# Shaping a nanobody against an archaeal cyclophilin-like protein

The starting design is a 116-residue nanobody with no reliably predicted position on its target, an archaeal cyclophilin TM1367-like domain-containing protein. All structures and binding outcomes here are computer predictions, not measurements.

Target sequence: MTKKISILVNDFEIEATLLEDKCPQTCAKIWESLPLKGKAKIYKEEIYFDIPIEIEPENAIPNTEQGDISYWPEGPAFCIFFGDSQPVSPVNTFGKIEEGIEKLQQVEQGDKVTVRKSPSGQEL

Starting nanobody: QLQLVESGGGLVQAGGSMRLSCAASGSISSSIMGWHRQAPGKQRELVAAILDDNEYYDDSVKGRFTISRDNTKNTVYLQMNSLKVEDTAVYYCARWPGSGAANRYWGQGTQVTVSS

Folding the sequences together gives this model.
Amino acid sequence: MTKKISILVNDFEIEATLLEDKCPQTCAKIWESLPLKGKAKIYKEEIYFDIPIEIEPENAIPNTEQGDISYWPEGPAFCIFFGDSQPVSPVNTFGKIEEGIEKLQQVEQGDKVTVRKSPSGQEL
Amino acid sequence: QLQLVESGGGLVQAGGSMRLSCAASGSISSSIMGWHRQAPGKQRELVAAILDDNEYYDDSVKGRFTISRDNTKNTVYLQMNSLKVEDTAVYYCARWPGSGAANRYWGQGTQVTVSS
Repeated sequence: MTKKISILVNDFEIEATLLEDKCPQTCAKIWESLPLKGKAKIYKEEIYFDIPIEIEPENAIPNTEQGDISYWPEGPAFCIFFGDSQPVSPVNTFGKIEEGIEKLQQVEQGDKVTVRKSPSGQEL
Repeated sequence: QLQLVESGGGLVQAGGSMRLSCAASGSISSSIMGWHRQAPGKQRELVAAILDDNEYYDDSVKGRFTISRDNTKNTVYLQMNSLKVEDTAVYYCARWPGSGAANRYWGQGTQVTVSS
């Protein structure tokens, strides 16, 4: 079954699908470490927070698209892209947001972010 | 200048438990704190790390080792259970600020020896 994660910020939640065919090792390491919690840092249309997880570059790319979820080896950090911003160096893009990407525009510096495994076969 | 001092190492029989402590001379909140180990003739390897409520463990220690910290005492702990001879190493406490920072601060190390 395709693995999904939930990203909770303030009073809203968005869901993303893991891209296990592109970044199998990144997906496995992140999945095994969930839940992850952090405080949002903002860079243009990117939300990120540091995580203590060390993962090697894996099919790392220098460009991201709206909705991409990436691991930044140089952080190390969990990154969520919701506009035209690009990473400062190549990232392992291991997930994609399905719906609700526009809600991320309301996130502010310091907002609490929780990433967790999505319930199997259940939405809300 | 930040200093890290490990304690709690020693000799223990296989299957036993041991708790390592790492006292920092300054605040550790907001920093990644970690434990590395170096066995004779091997390179130093990351064993576990913690940042706020997030934890990381090497596959070889998952389920047996637990990292924790007390920010009010500026202390990080490594609880080691079900110890194996292969866990024998010098264990080092490390601190780094994250977000691409290059410098990692190291303690002096504490020897853990697991006998069969």

Residues are numbered sequentially along each chain. Each trial alters the parent sequence, the best design so far.

## Trial 1

What do Ile32Phe in CDR1 and Gly100Arg in CDR3 do together?

They are predicted to diminish binding. Both add bulk, but neither design docks convincingly, so contacts cannot explain the loss.

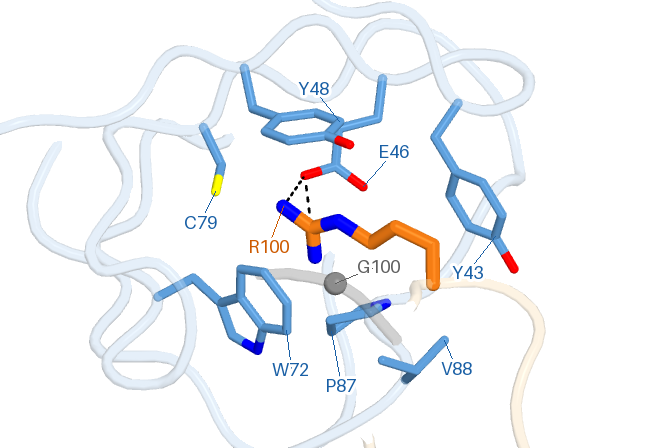
Gly100Arg near target Glu46 and Trp72, with the old binder laid onto the new pose (old side chain gray, new orange, target residues blue). The close-ups each come from a single predicted structure, whose polar contacts are dashed; the text follows the consensus of the predictions, so the two can differ.

## Trial 2

How does Ile32Leu fare alongside Arg104Gly in CDR3?

The variant is a poorer predicted binder. It reshapes a hydrophobic side chain and loses a positive charge, but its placement is too uncertain to show which matters.

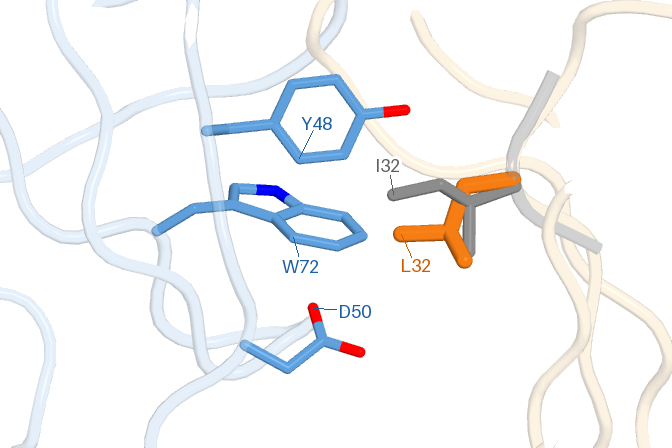
Ile32Leu near target Tyr48, Asp50 and Trp72, with the old binder laid onto the new pose.

## Trial 3

What does Ser99Met do in CDR3?

It is predicted to diminish binding. A long nonpolar side chain replaces a small polar one, again without a dependable interface to interpret.

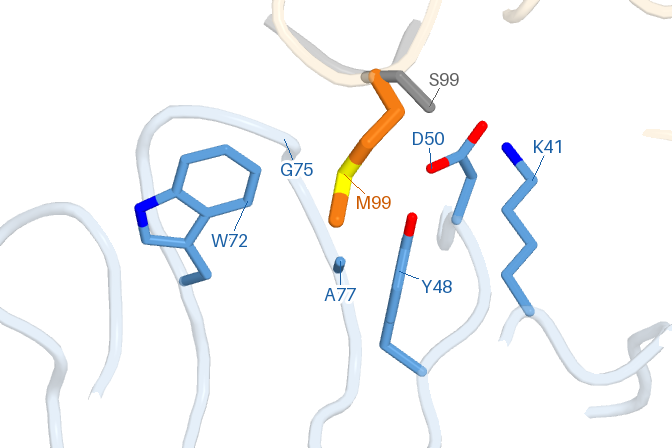
Ser99Met near target Lys41, Asp50 and Trp72.

## Trial 4

What comes of Tyr56Asn in CDR2?

It gives a better predicted binder, which becomes the parent sequence. The previously unplaced nanobody now has a defined position: its Asn56 hydrogen-bonds to target Lys29 and the Pro52 backbone, and rests against target Ile53. An amide can both donate and accept hydrogen bonds, which may help this sequence settle.

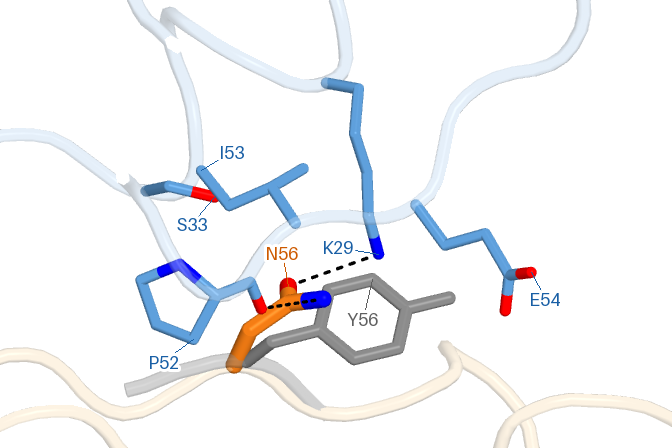
Tyr56Asn near target Lys29, Pro52 and Ile53.

## Trial 5

What is the effect of Arg104Lys?

Predicted binding is about the same, and the parent sequence stays. Lysine keeps arginine's salt bridge to target Glu54, suggesting that either positive side chain serves. Elsewhere, binder Asn56 loses its hydrogen bond to target Lys29 at no evident cost.

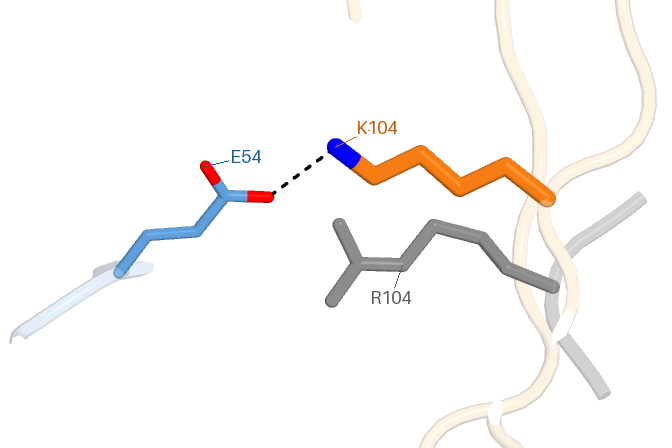
Arg104Lys beside target Glu54.

## Trial 6

What happens when Ile32Tyr joins Leu51Met in CDR2?

The pair is predicted to diminish binding greatly. Binder Ile32 had packed against target Pro52 and Pro76, and binder Leu51 against target Asp50 and Pro52. The variant cannot be placed reliably. Longer side chains may fit poorly around these rigid prolines, though neither substitution can be singled out.

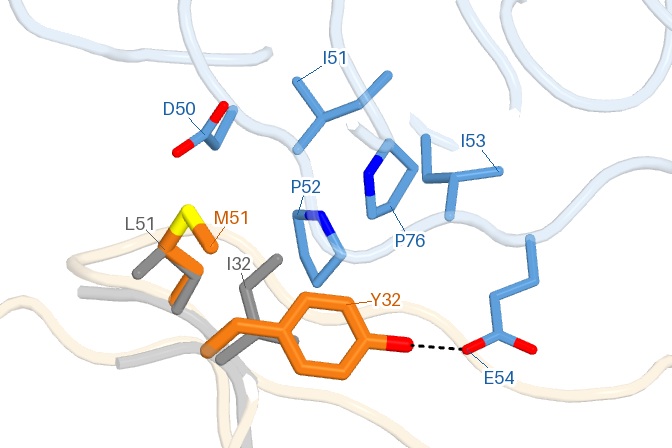
Ile32Tyr and Leu51Met near target Asp50, Pro52 and Pro76.

## Trial 7

How does Ser99Val compare with the parent sequence?

It is a poorer predicted binder. The binder's serine had hydrogen-bonded to target Lys41 and Asp50, and through its backbone to target Asp50 and Gly75. With valine the docking becomes uncertain, perhaps because a branched, nonpolar side chain is ill suited to this charged spot.

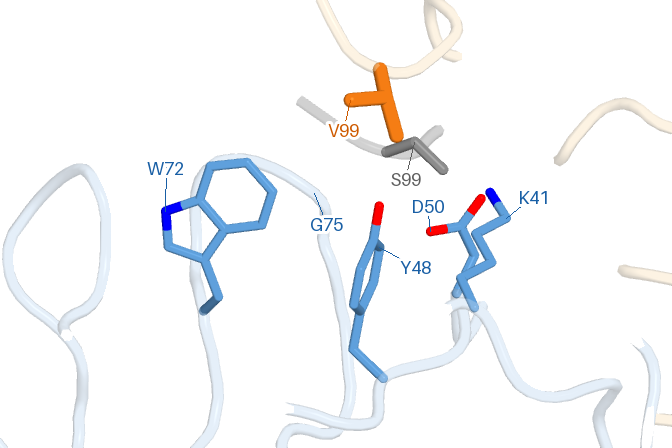
Ser99Val near target Lys41, Asp50 and Gly75.

## Trial 8

What does Ile32Leu do alone?

It makes a far poorer predicted binder. Isoleucine's packing against target Pro52 and Pro76 gives way to an unresolved interface. Leucine has the same size but branches farther from the backbone, so shape seems to matter beyond hydrophobicity.

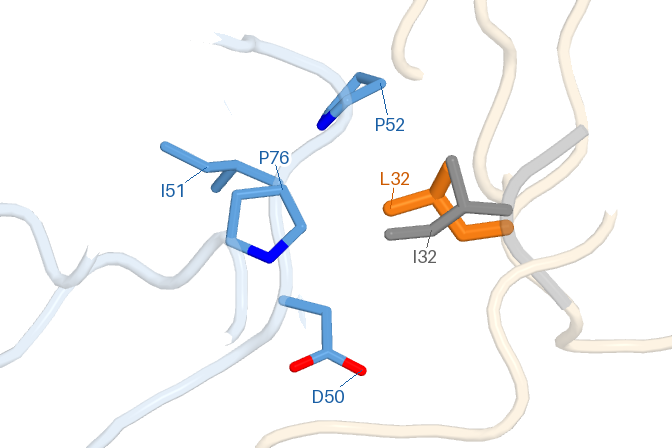
Ile32Leu near target Pro52 and Pro76.

## Trial 9

What follows from Ile32Gln?

It is predicted to diminish binding sharply, and the nanobody loses its defined position. A flexible, polar side chain probably cannot reproduce isoleucine's fit against the nonpolar rings of target Pro52 and Pro76.

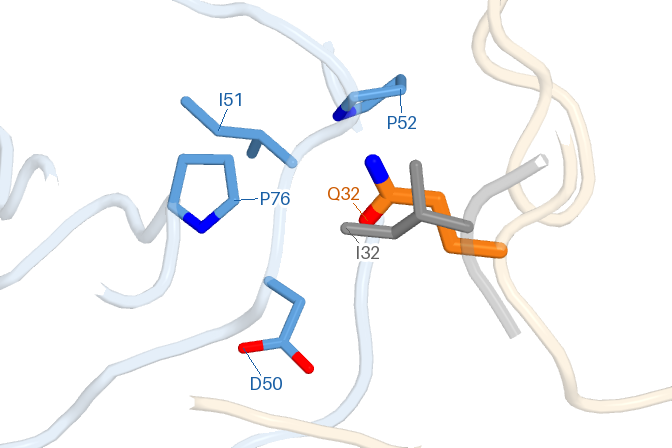
Ile32Gln near target Pro52 and Pro76.

## Trial 10

How do Asn56Tyr and Ser99Asn fare together?

They yield a poorer predicted binder. The parent's hydrogen bonds, from Asn56 to target Lys29 and Pro52 and from Ser99 to target Lys41 and Asp50, can no longer be traced because the placement is uncertain. Undoing trial 4 could be enough to explain this, so the role of Ser99Asn is unclear.

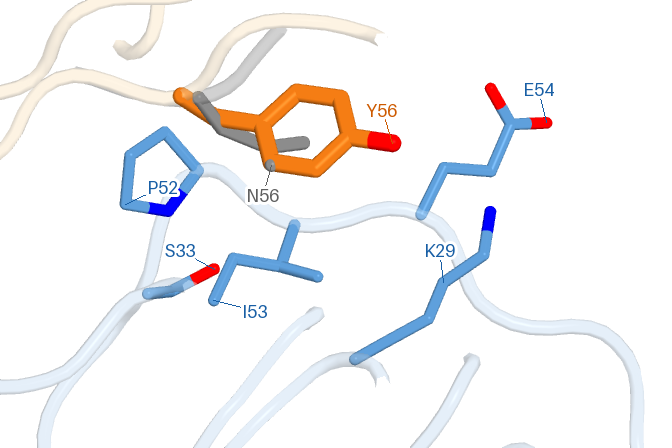
Asn56Tyr near target Lys29, Pro52 and Ile53.

## Trial 11

What if Asn56Tyr comes with Ser99Gly?

This pair is also predicted to diminish binding. The same two hydrogen-bonding side chains are replaced, and no trustworthy docking emerges. Glycine may loosen CDR3, but its effect cannot be separated from the tyrosine's.

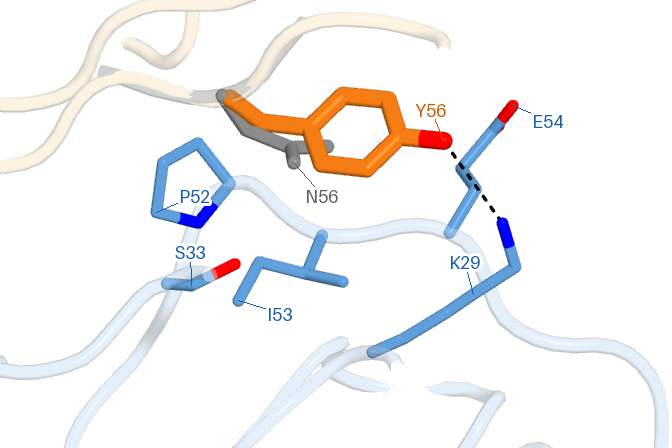
Asn56Tyr beside target Lys29, Ser33 and Pro52.

## Trial 12

What do Asp53Glu in CDR2 and Ala101Arg in CDR3 do?

They are predicted to boost binding, and both enter the parent sequence. Binder Asp53 had grazed target Lys37, whereas the glutamate makes no lasting contact. Binder Ala101 had no steady partner, while the arginine brushes target Glu74 and Gly75. Positive charge may suit this acidic area, but such faint contacts explain little.

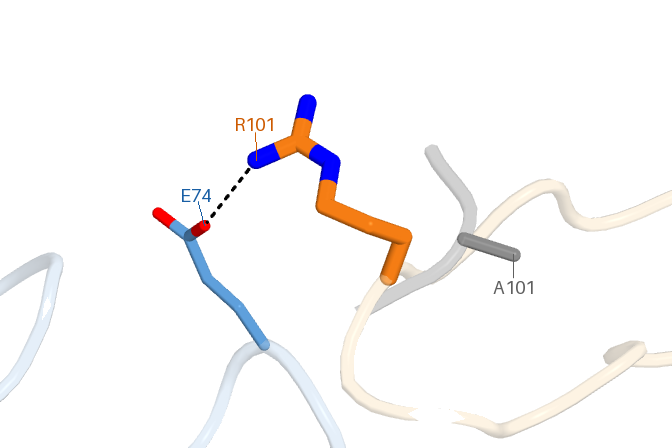
Ala101Arg beside target Glu74.

## Trial 13

What happens with Pro97Glu and Arg104Lys, both in CDR3?

The variant is a better predicted binder, and both substitutions carry forward. Binder position 97 has no steady target contact before or after, and position 104 keeps its salt bridge to target Glu54. That glutamate gains a hydrogen bond from binder Trp96 but loses its packing with binder Leu46. Binder Ser99 loses its hydrogen bond to target Lys41 and its backbone bond to target Asp50.

Since Arg104Lys was neutral in an earlier parent, removing proline's constraint on the loop is a plausible cause, though it is not tested alone.

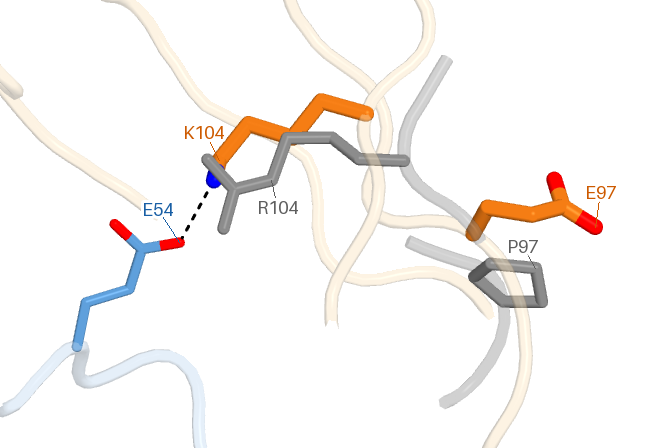
Pro97Glu and Arg104Lys with target Glu54.

## Trial 14

How does the nanobody respond to Ala49Ser in CDR2 and Gly100Glu in CDR3?

It becomes a far poorer predicted binder. Binder Ala49 had lightly touched target Pro52, and the serine hydrogen-bonds to that proline's backbone. Binder Gly100 had skimmed target Trp72, Glu74 and Gly75, while the glutamate finds no steady partner. The loop may need glycine's small size or flexibility, but the serine could also contribute to the loss.

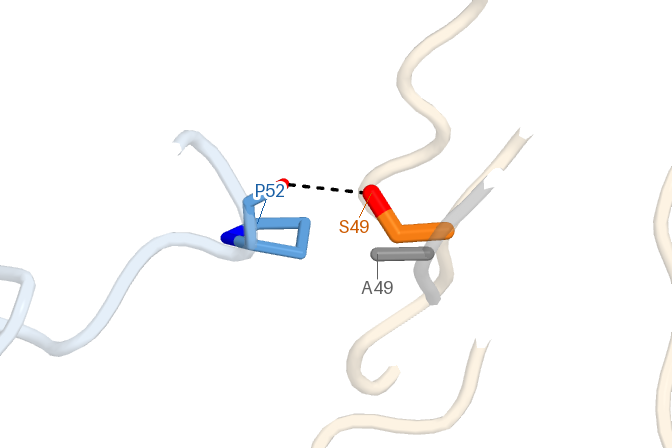
Ala49Ser beside target Pro52.

## Trial 15

What comes of Ala102Tyr in CDR3?

It is predicted to boost binding and joins the parent sequence. Alanine's backbone had hydrogen-bonded to that of target Glu74, and tyrosine packs against this residue instead. Binder Arg101 gains a salt bridge to target Glu54 and a hydrogen bond to the target's Pro73 backbone, while binder Leu46 replaces Trp96 in packing against target Glu54. The ring may help both by adding contact surface and by repositioning its neighbor.

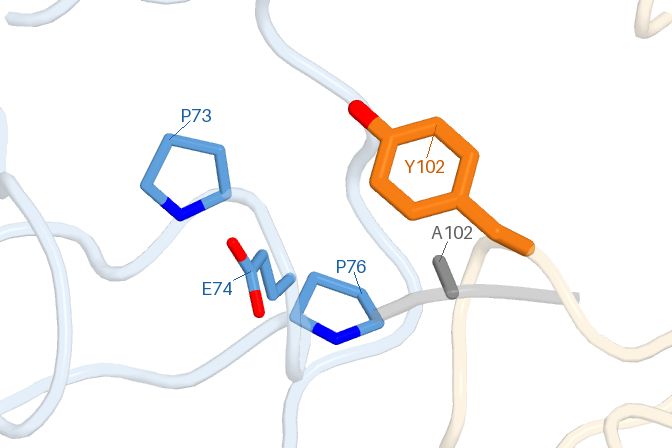
Ala102Tyr near target Pro73, Glu74 and Pro76.

## Trial 16

What do Asn56Tyr and Ser99Gly do in this parent sequence?

They leave predicted binding about the same and are not kept. Binder Tyr56 still packs against target Pro52 and Ile53 but lacks asparagine's hydrogen bonds. Binder Gly99 loses serine's bond to target Asp50 and only grazes target Glu74, while binder Arg101 gains a hydrogen bond to target Tyr71. The same pair was harmful in trial 11, so the remodelled CDR3 may now make the lost bonds dispensable.

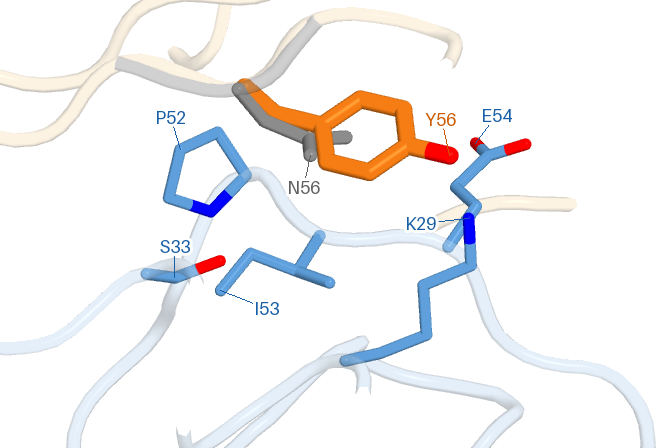
Asn56Tyr near target Lys29, Pro52 and Ile53.

## Trial 17

What is the effect of Arg101Tyr with Tyr102Thr?

Together they are predicted to diminish binding greatly. Binder Arg101 had formed salt bridges with target Glu54 and Glu56, and hydrogen bonds with the target backbone at Ile55, Pro73, Glu74 and Gly75. Its replacement merely packs against target Glu54 and Pro73, and binder Thr102 loses the packing against target Glu74. Binder Trp96 leans on target Glu54 again. Losing arginine's network probably matters, although the two effects are not separated.

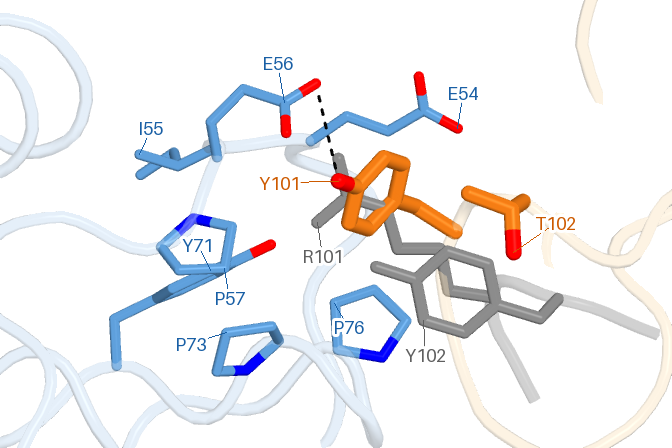
Arg101Tyr and Tyr102Thr near target Glu54, Glu56 and Pro73.

## The final design

The best design comes from trial 15 and carries Asp53Glu, Tyr56Asn, Pro97Glu, Ala101Arg, Ala102Tyr and Arg104Lys. It is a far better predicted binder than the start, with a confidently modelled interface.

Final nanobody: QLQLVESGGGLVQAGGSMRLSCAASGSISSSIMGWHRQAPGKQRELVAAILDENENYDDSVKGRFTISRDNTKNTVYLQMNSLKVEDTAVYYCARWEGSGRYNKYWGQGTQVTVSS

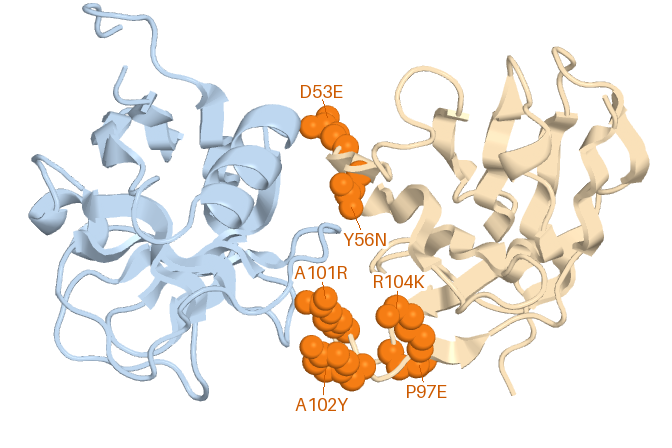
The final complex, with the target pale blue, the binder pale orange and side chains that differ from the start as orange spheres.

## What does this target want from a binder?

The predictions favor closely fitted nonpolar packing around target Pro52 and Pro76. Binder Ile32 touches both, with Ala49 and Leu51 joining it against the first.

They also favor positive charge facing target Glu54 and Glu56. Binder Arg101 reaches both, and either lysine or arginine serves at position 104. Binder Tyr102, lying against target Glu74, is preferred to alanine.

Polar contacts complete the modelled interface: binder Asn56 and Ser99 hydrogen-bond to target Lys29 and Asp50, while binder Glu53 and Lys62 form salt bridges with target Lys37 and Glu32. The asparagine and serine appear to matter less once CDR3 is well anchored.

The predictions argue against leucine or glutamine at binder position 32, and against methionine or valine at 99. Aromatic rings at 32, large charged residues in place of Gly100 and removal of Arg101 also look best avoided, though that evidence comes only from paired substitutions.